The target is the leucine-responsive regulatory protein, possibly one domain of it.

Target sequence: MKLDRYDLKILDILSHDGRITKSKLAEAINLSVSPCWERVRRLEKAGVIQGYGARLDPSRVVKRTPVWVQIELGTHHAASFARFEKAVADTPEVTECVAVGGGVDYLVKFEADSIDAYQRTIDAWLMSDLGIERYFTYIVTKTVKRTTPPLSLHDDAS

Starting template, an antibody Fv with each chain numbered sequentially: VH: QVQLQQWGAGLLKPSETLSLTCAVYGVSVSSHTSYWIRQPPGKGLEWIGEIYHGGIAYYNPSLKSRVTISVDTSKNQFSLKLSSVTAADTAVYYCARKVTVISGWEGRRKFIWGQGTMVTVSS VL: DIQMTQSPSSLSASVGDRVTITCRASQSISDYLNWYQQKPGKAPKLLIYAANRLNSGVPSRFSGSGSGTDFTLTISSLQPEDFATYYCQQHYSSPLTFGQGTKLEIK

The two are predicted to dock like this:
């Protein structure tokens, strides 16, 4: 699907305000309501817009202990990466995992029920055949910023 | 505590196959990488190979055509076979593996070694 | 393959001396560096892992330093039982490689 500048502007606005009315969205991008709404439906049907959801503060809903962990694998074999990544995918309290360069293999974020729950998970990973050579645990004390990147960094929709 | 115990025949004739076994106590043989290392008399230490993740093995290129490392998870053991031996294969053979060390918020691995098996190939 | 160059190849020192052995990697190995002590007829004994971590049961006169390519094992006050050959070893990548060894003689 080819996106034009109106489509990109719609996506940028909806990524920050999914509750905007169709009339306000159309006004913001200088289209009438019908063509604006047709574009939104097309983006949804194409899967560019995968859905809508509330952005929650989990600390006001459930008690979670956020933890970041640095992971280094022992030898850097493709099979070791795949096995570790499967364990990550199978661990529900892991909410984020990125592969990185520069001496650490992964940064993994847990949203654990407690520090003890996190420690039981990391202990289980160490007893598994995951190839973890080294890890460092960082207990999150404050989330300073977490936002959606602006799509307006891409001016050219061609 | 994690311990390694190794065994196998120590006297071979040229062209025979060296076969050594290492038993792992205290942890699963599959929990981390297992290694074979050798040391010819009066010389330094030489990596023979290692076995990782469910039987994936890596071997010293100079030995690759003659060496096999395998794991028996039911017995919690790993083994070395080196075919077509010559006098140049005379050495003390060691099994080794990694074990977990935890200090505060950091976890790391360190090596532990078997007791060694002297293998002599008489010509 | 990562070459480990160890120096000196041998040295003589007196009881009480400070002894320094160096190990250089042909490329960066981060802190994936072990130091071993080996006495005749015995398996290598791990002294230092992770470049600077003292293994359990090893006397505090042993220490390690370095990261990247240049590593040092230090014995702060040499004892008669420290007569041995010392090896460095990297495990950053396969194959595992060892230094050629440093034979320490006490006189």
């Amino acid at each position: 699907m080819k996106l034009d500048r109106y489509d990109l502007k719609i996506l940028d606005i909806l990524s920050h305000d999914g509750r905007i009315t169709k009339s306000k969205l159309a006004e913001a991008i200088n289209l009438s309501v019908s063509p604006c709404w047709e574009r939104v439906r097309r983006l949804e049907k194409a899967g560019v817009i995968q859905g809508y959801g509330a952005r929650l503060d989990p600390s006001r809903v459930v008690k979670r202990t956020p933890v970041w962990v640095q992971i280094e694998l022992g030898t850097h074999h493709a099979a070791s990466f795949a096995r570790f990544e499967k364990a990550v995918a199978d661990t529900p309290e892991v909410t984020e995992c990125v592969a990185v360069g520069g001496g650490v293999d992964y940064l993994v974020k847990f949203e654990a029920d407690s520090i003890d729950a996190y420690q039981r998970t990391i202990d289980a990973w160490l007893m598994s055949d995951l190839g973890i050579e080294r890890y460092f645990t960082y207990i999150v004390t404050k989330t300073v910023k977490r936002t959606t990147p602006p799509l307006s960094l891409h001016d050219d929709a061609s | 505590q994690v311990q390694l115990q190794q065994w196998g025949a120590g006297l071979l004739k040229p062209s025979e196959t060296l076969s050594l076994t290492c038993a792992v106590y205290g942890v699963s043989v599959s929990s981390h990488t297992s290694y074979w290392i050798r040391q010819p008399p009066g010389k330094g230490l030489e990596w023979i190979g290692e076995i990782y993740h469910g039987g994936i093995a890596y071997y010293n290129p100079s030995l690759k055509s003659r060496v096999t490392i395998s794991v028996d998870t039911s017995k919690n053991q790993f083994s070395l076979k080196l075919s077509s031996v010559t006098a140049a294969d005379t050495a003390v053979y060691y099994c080794a593996r990694k074990v977990t060390v935890i200090s505060g918020w950091e976890g790391r691995r360190k090596f532990i070694w078997g007791q060694g098996t002297m293998v002599t190939v008489s010509s | 393959d990562i070459q480990m160059t160890q120096s000196p190849s041998s040295l003589s020192a007196s009881v009480g001396d400070r002894v320094t052995i160096t190990c250089r990697a042909s490329q960066s190995i981060s802190d994936y560096l072990n130091w071993y002590q080996q006495k005749p007829g015995k398996a290598p004994k791990l002294l230092i892992y992770a470049a600077n971590r003292l293994n359990s049961g090893v006397p505090s006169r042993f220490s390690g330093s370095g990261s990247g390519t240049d590593f040092t094992l230090t014995i702060s006050s040499l004892q008669p039982e420290d007569f041995a050959t010392y090896y460095c070893q990297q495990h950053y990548s396969s194959p595992l490689t060892f230094g050629q060894g440093t034979k320490l003689e006490i006189k």

The structures described here, and the direction of every change in binding, come from computation and have not been confirmed by measurement.

The variant H:G107P swaps a glycine in the third heavy-chain loop, CDR-H3, for proline, and it is predicted to strongly destabilize the complex. In the template, the backbone of H:G107 hydrogen-bonds with the backbone of the target's Y135, on a strand. The model cannot place the proline reliably, so that bond can no longer be counted on. A likely reason is size: glycine has no side chain, and proline brings a ring into a spot that had none. The template is unchanged.

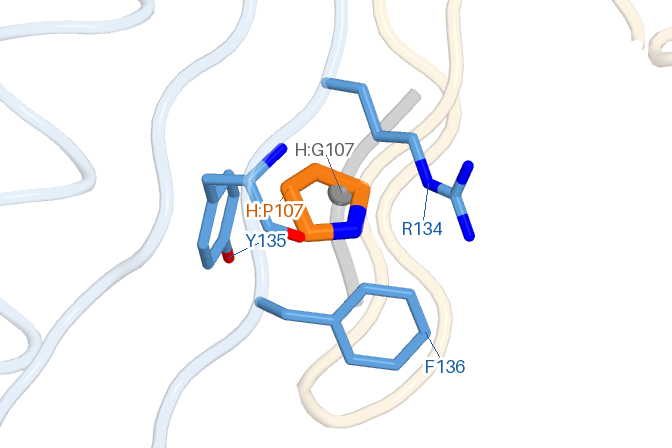
H:G107P laid onto the earlier design's pose, with the old residue in gray, the new proline in orange and the target's R134, Y135 and F136 in blue. Throughout, dashed lines are the polar contacts of just the one model drawn; a bond that most other predictions lack is treated as absent in the text.

At the same position, H:G107K puts in a long, positively charged side chain. This variant too is predicted to strongly destabilize the complex. The template's backbone bond to the target's Y135 is again at stake, and the lysine has no dependable position in the model. Proline and lysine have little in common except that both are bulkier than glycine, which suggests that this strand-facing spot has little room for a side chain. The template keeps its glycine.

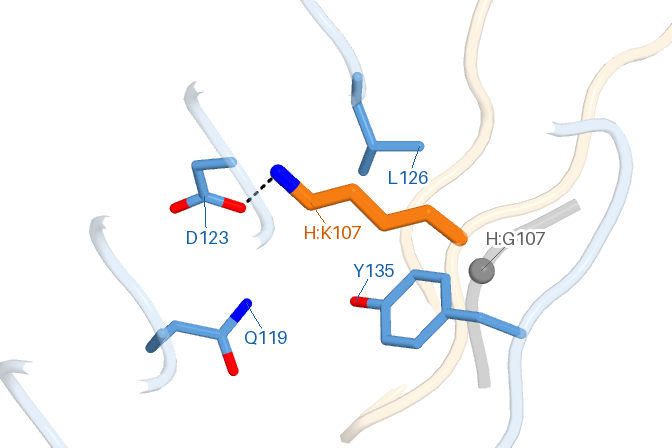
H:G107K, drawn with the target's Q119, D123, L126 and Y135.

Two residues further along CDR-H3, H:R109F replaces a charged arginine with an aromatic phenylalanine, and the complex is predicted to be strongly destabilized. The template's arginine does two jobs: its side chain hydrogen-bonds to the backbone of the target's L126 and I132, and it lies against the target's E133. Phenylalanine is nonpolar and uncharged, so it can neither make those hydrogen bonds nor offer a positive charge to E133, which probably accounts for the loss. Its own placement is uncertain. The swap is not carried forward.

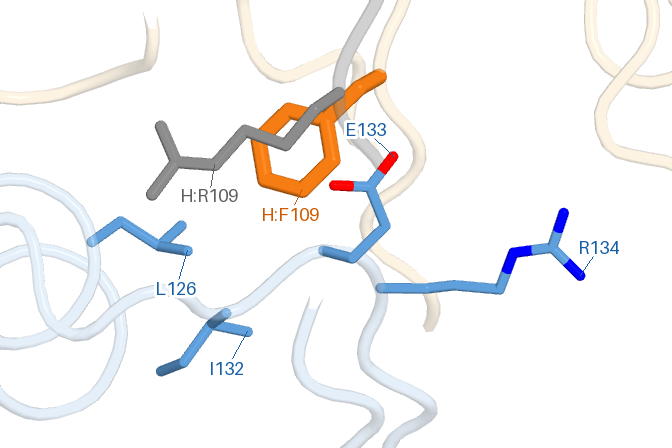
H:R109F, drawn with the target's L126, I132, E133 and R134.

H:K98N, near the start of CDR-H3, exchanges lysine for the shorter, neutral asparagine. The variant is predicted to destabilize the complex. In the template, H:K98 rests against the target's E133 and forms a salt bridge with it. Asparagine is polar but carries no charge, so it cannot form that salt bridge, and the model does not settle on a position for it. Losing the attraction between opposite charges is the probable cause. The template retains lysine.

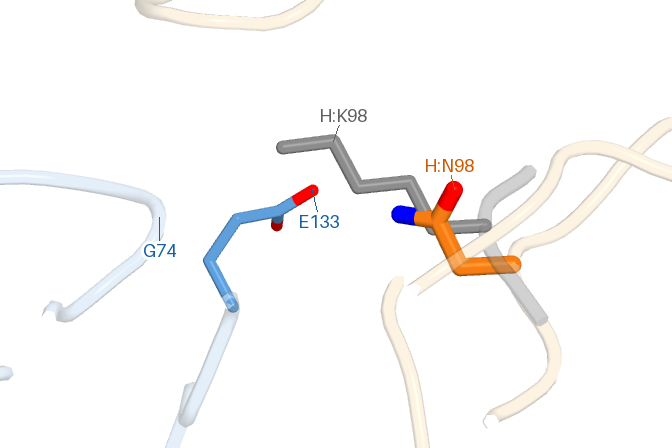
H:K98N, drawn with the target's G74 and E133.

On the light chain, L:Y32E turns a tyrosine in the first loop, CDR-L1, into a glutamate, and is predicted to destabilize the complex. The template's tyrosine hydrogen-bonds to the target's E72 and packs against the target's E133. Both of those neighbors are acidic, so a third negative charge is likely to be repelled where a neutral, polar aromatic ring was welcome. The glutamate is not confidently positioned. The template goes on with tyrosine.

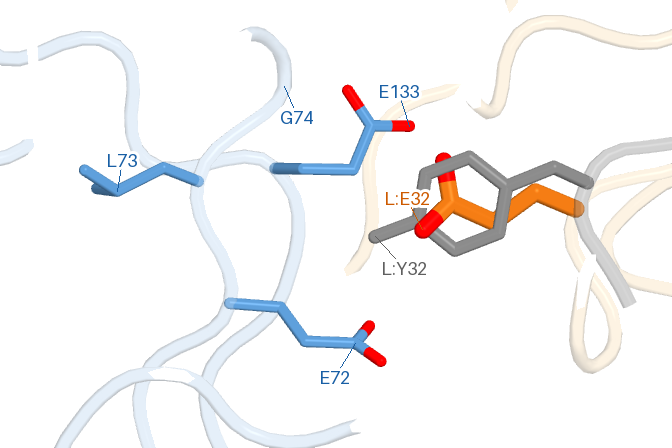
L:Y32E, drawn with the target's E72, L73, G74 and E133.

H:R109H returns to the arginine of CDR-H3, this time offering histidine, and is predicted to destabilize the complex. At stake are the same contacts as before: side-chain hydrogen bonds to the backbone of the target's L126 and I132, and packing on its E133. Histidine is polar, unlike phenylalanine, but it is shorter than arginine and only weakly basic. Neither replacement has a reliable pose, and the pair suggests that this site needs arginine's reach and lasting charge together. Arginine stays in the template.

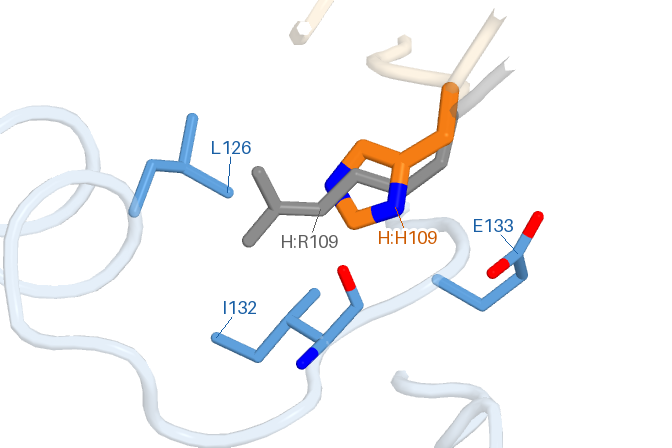
H:R109H, drawn with the target's L126, I132 and E133.

H:I102K swaps a greasy isoleucine for a lysine in the middle of CDR-H3. It is predicted to stabilize the complex. The isoleucine merely grazes the target's D123, on a helix, and Y135; the lysine forms a salt bridge with D123. Elsewhere, L:Y32 now also packs on the target's E72. The gain plausibly comes from setting a positive charge opposite an acid that had no charged partner at this position. This variant becomes the new template.

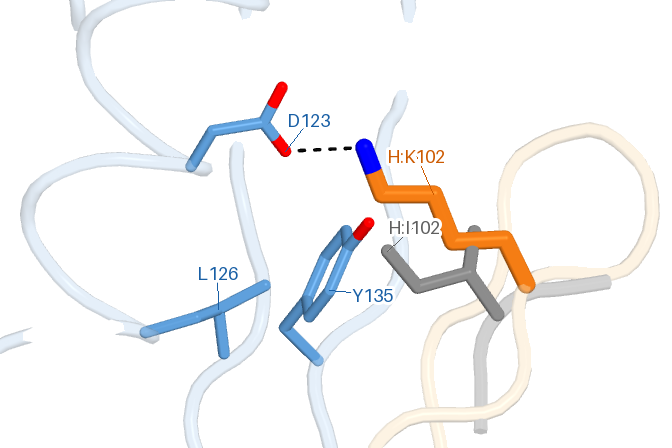
H:I102K, drawn with the target's D123, L126 and Y135.

Next door, H:S103G removes a small polar side chain, and the variant is predicted to destabilize the complex. Neither the serine nor the glycine has a lasting contact with the target, so the cause is not to be found at the position itself. What changes is nearby: H:K98 no longer packs on the target's E133, and L:Y32 no longer packs on its E72. The contacts do not show how the swap leads to these losses. The template keeps its serine.

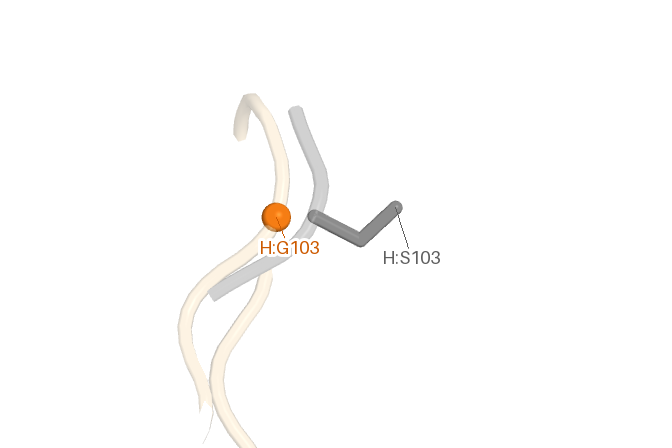
H:S103G, where no target residue lies close enough to be drawn.

H:E106S, further along the same loop, trades an acidic side chain for a small neutral one and is predicted to stabilize the complex. The glutamate forms a salt bridge with the target's R134 and packs on its F136. The serine gives up the salt bridge, keeps the packing, and its side chain hydrogen-bonds to the backbone of the target's T137. Around it, H:W105 gains packing on Q119, H:R108 on F136 and L:Y32 on R134, while H:W105 loses a backbone-to-backbone bond with T137 and L:Y32 its packing on E72. Perhaps a compact polar group simply suits this crowded strand better, the new contacts outweighing the lost charge pair. The template now carries serine here.

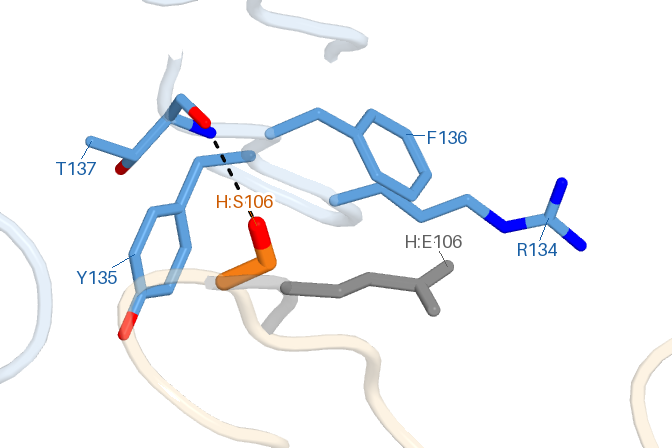
H:E106S, drawn with the target's R134, Y135, F136 and T137.

L:D31E, in CDR-L1, lengthens an acidic side chain by one carbon without altering its charge. Even so, the complex is predicted to be strongly destabilized. The template's aspartate forms a salt bridge with the target's R134; the glutamate has no trustworthy placement. Since the charge is the same, the extra length is the likely culprit. Aspartate remains in the template.

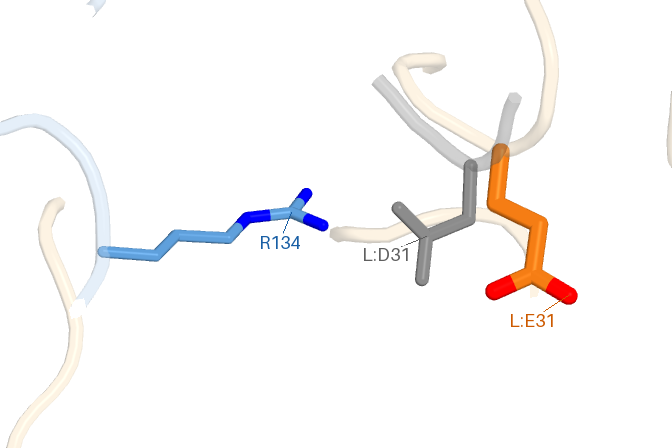
L:D31E laid onto the earlier design's pose, drawn with the target's R134.

H:R108K, in CDR-H3, exchanges one positively charged residue for another, and is predicted to strongly destabilize the complex. The modelled contacts offer no explanation: arginine and lysine alike pack on the target's R134 and F136, and both sit close to the like charge of R134. The result says only that the two are not interchangeable here. The template holds on to arginine.

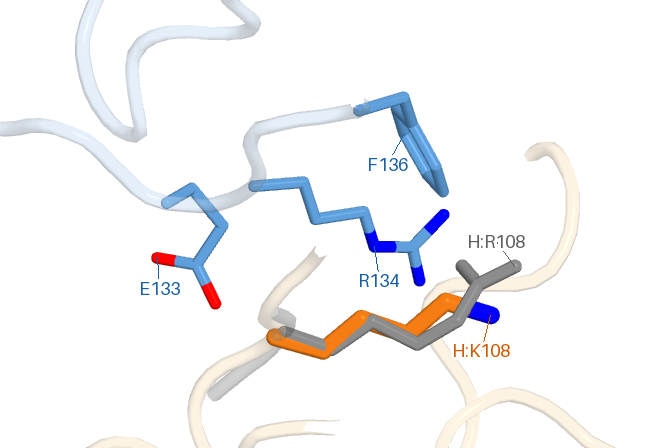
H:R108K, drawn with the target's E133, R134 and F136.

H:K102G strips the side chain from the lysine that entered at position 102, and is predicted to strongly destabilize the complex. Glycine cannot form the salt bridge that H:K102 makes with the target's D123, and the model is unsure where it sits. Together with the earlier exchange of isoleucine for lysine, this supports the inference that a positive charge facing D123 is valuable. The template keeps lysine.

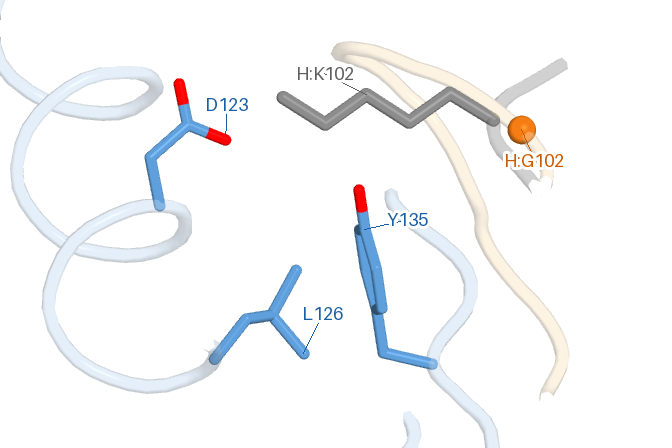
H:K102G, drawn with the target's D123, L126 and Y135.

H:S30Q, in the first heavy-chain loop, CDR-H1, replaces serine with the larger glutamine. It is predicted to leave the stability of the complex essentially unchanged. Both side chains do no more than brush the target's D129, in a loop, so there is little contact to win or lose. With no advantage shown, the template stays with serine.

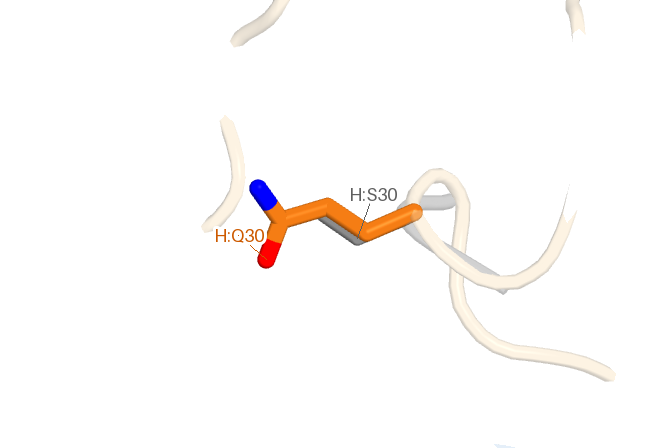
H:S30Q, where no target residue lies close enough to be drawn.

H:W105L puts a smaller, aliphatic leucine in place of a large aromatic tryptophan in CDR-H3, and is predicted to stabilize the complex. The leucine retains every contact listed for the tryptophan: packing on the target's I115, Q119, T137 and I139, and a hydrogen bond from its backbone to T137. Away from the swap, H:H53 gains a hydrogen bond to the target's R83. A compact nonpolar side chain may suit the isoleucines here at least as well as a bulky ring. The variant is adopted as the template.

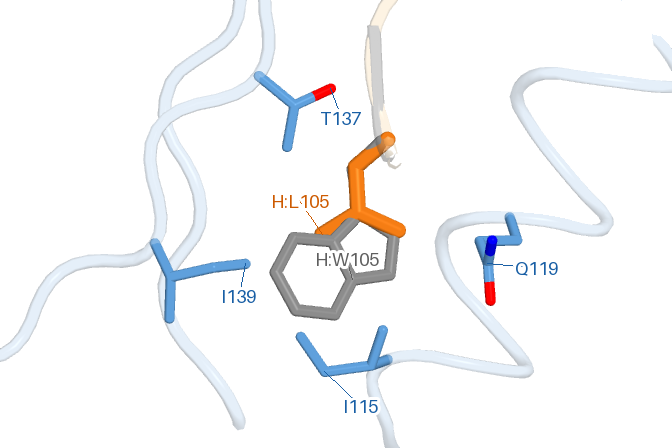
H:W105L, drawn with the target's I115, Q119, T137 and I139.

H:G104W introduces a large aromatic side chain just before that leucine, and is predicted to destabilize the complex. H:G104 has no lasting contact with the target, whereas the tryptophan's backbone hydrogen-bonds to the target's Q119, and H:L105 gains a backbone-to-backbone bond with T137. Against this, H:L105 loses its packing on I115 and Q119, and H:S106 its hydrogen bond to the backbone of T137. The added bulk probably disturbs its neighbors more than it helps. The template keeps glycine.

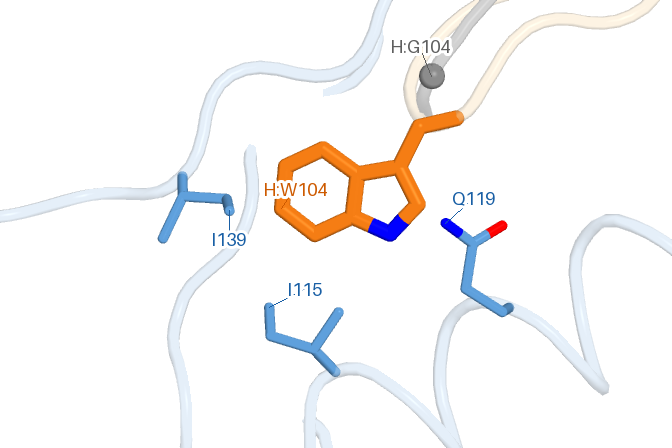
H:G104W, drawn with the target's I115, Q119 and I139.

The best design is therefore the template carrying H:I102K, H:E106S and H:W105L, and it is predicted to be far more stable in complex than the starting design, though its modelled interface is only moderately confident.

Final design: VH: QVQLQQWGAGLLKPSETLSLTCAVYGVSVSSHTSYWIRQPPGKGLEWIGEIYHGGIAYYNPSLKSRVTISVDTSKNQFSLKLSSVTAADTAVYYCARKVTVKSGLSGRRKFIWGQGTMVTVSS VL: DIQMTQSPSSLSASVGDRVTITCRASQSISDYLNWYQQKPGKAPKLLIYAANRLNSGVPSRFSGSGSGTDFTLTISSLQPEDFATYYCQQHYSSPLTFGQGTKLEIK

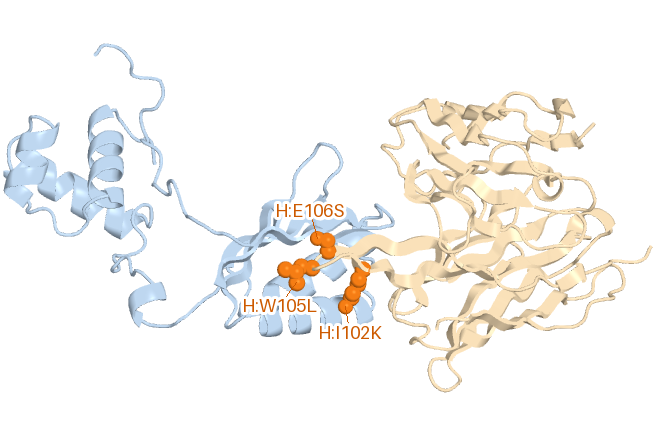
The whole final complex, with the target in pale blue, the binder in pale orange and the side chains that differ from the start as orange spheres.

What this target wants, as far as the predictions go, is a CDR-H3 loop matched residue by residue to its strand from E133 to I139 and the helices beside it. They favor positive charge facing the target's acids: lysine at H:98 for E133, lysine at H:102 for D123, and arginine at H:109, where neither phenylalanine nor histidine serves. They favor arginine over lysine at H:108, for reasons the contacts leave open. At H:107 they favor glycine, whose backbone pairs with Y135, and at H:106 a small polar serine over glutamate, even at the cost of a salt bridge. At H:105, leucine is preferred to tryptophan against I115 and I139. On the light chain, they favor aspartate at L:31 for R134 and a neutral, polar aromatic at L:32 beside E72 and E133.

The predictions also advise against bulk at H:104 and H:107, an acid at L:32, and the assumption that like charge means like behavior, as L:D31E and H:R108K show. Residues without target contacts can still matter, as H:S103 does, while H:30 seems tolerant. The second heavy-chain loop, CDR-H2, touches H77, S80, R83 and D129 through H:Y52, H:H53 and H:Y58, but no swap tests those positions, so their weight remains unknown.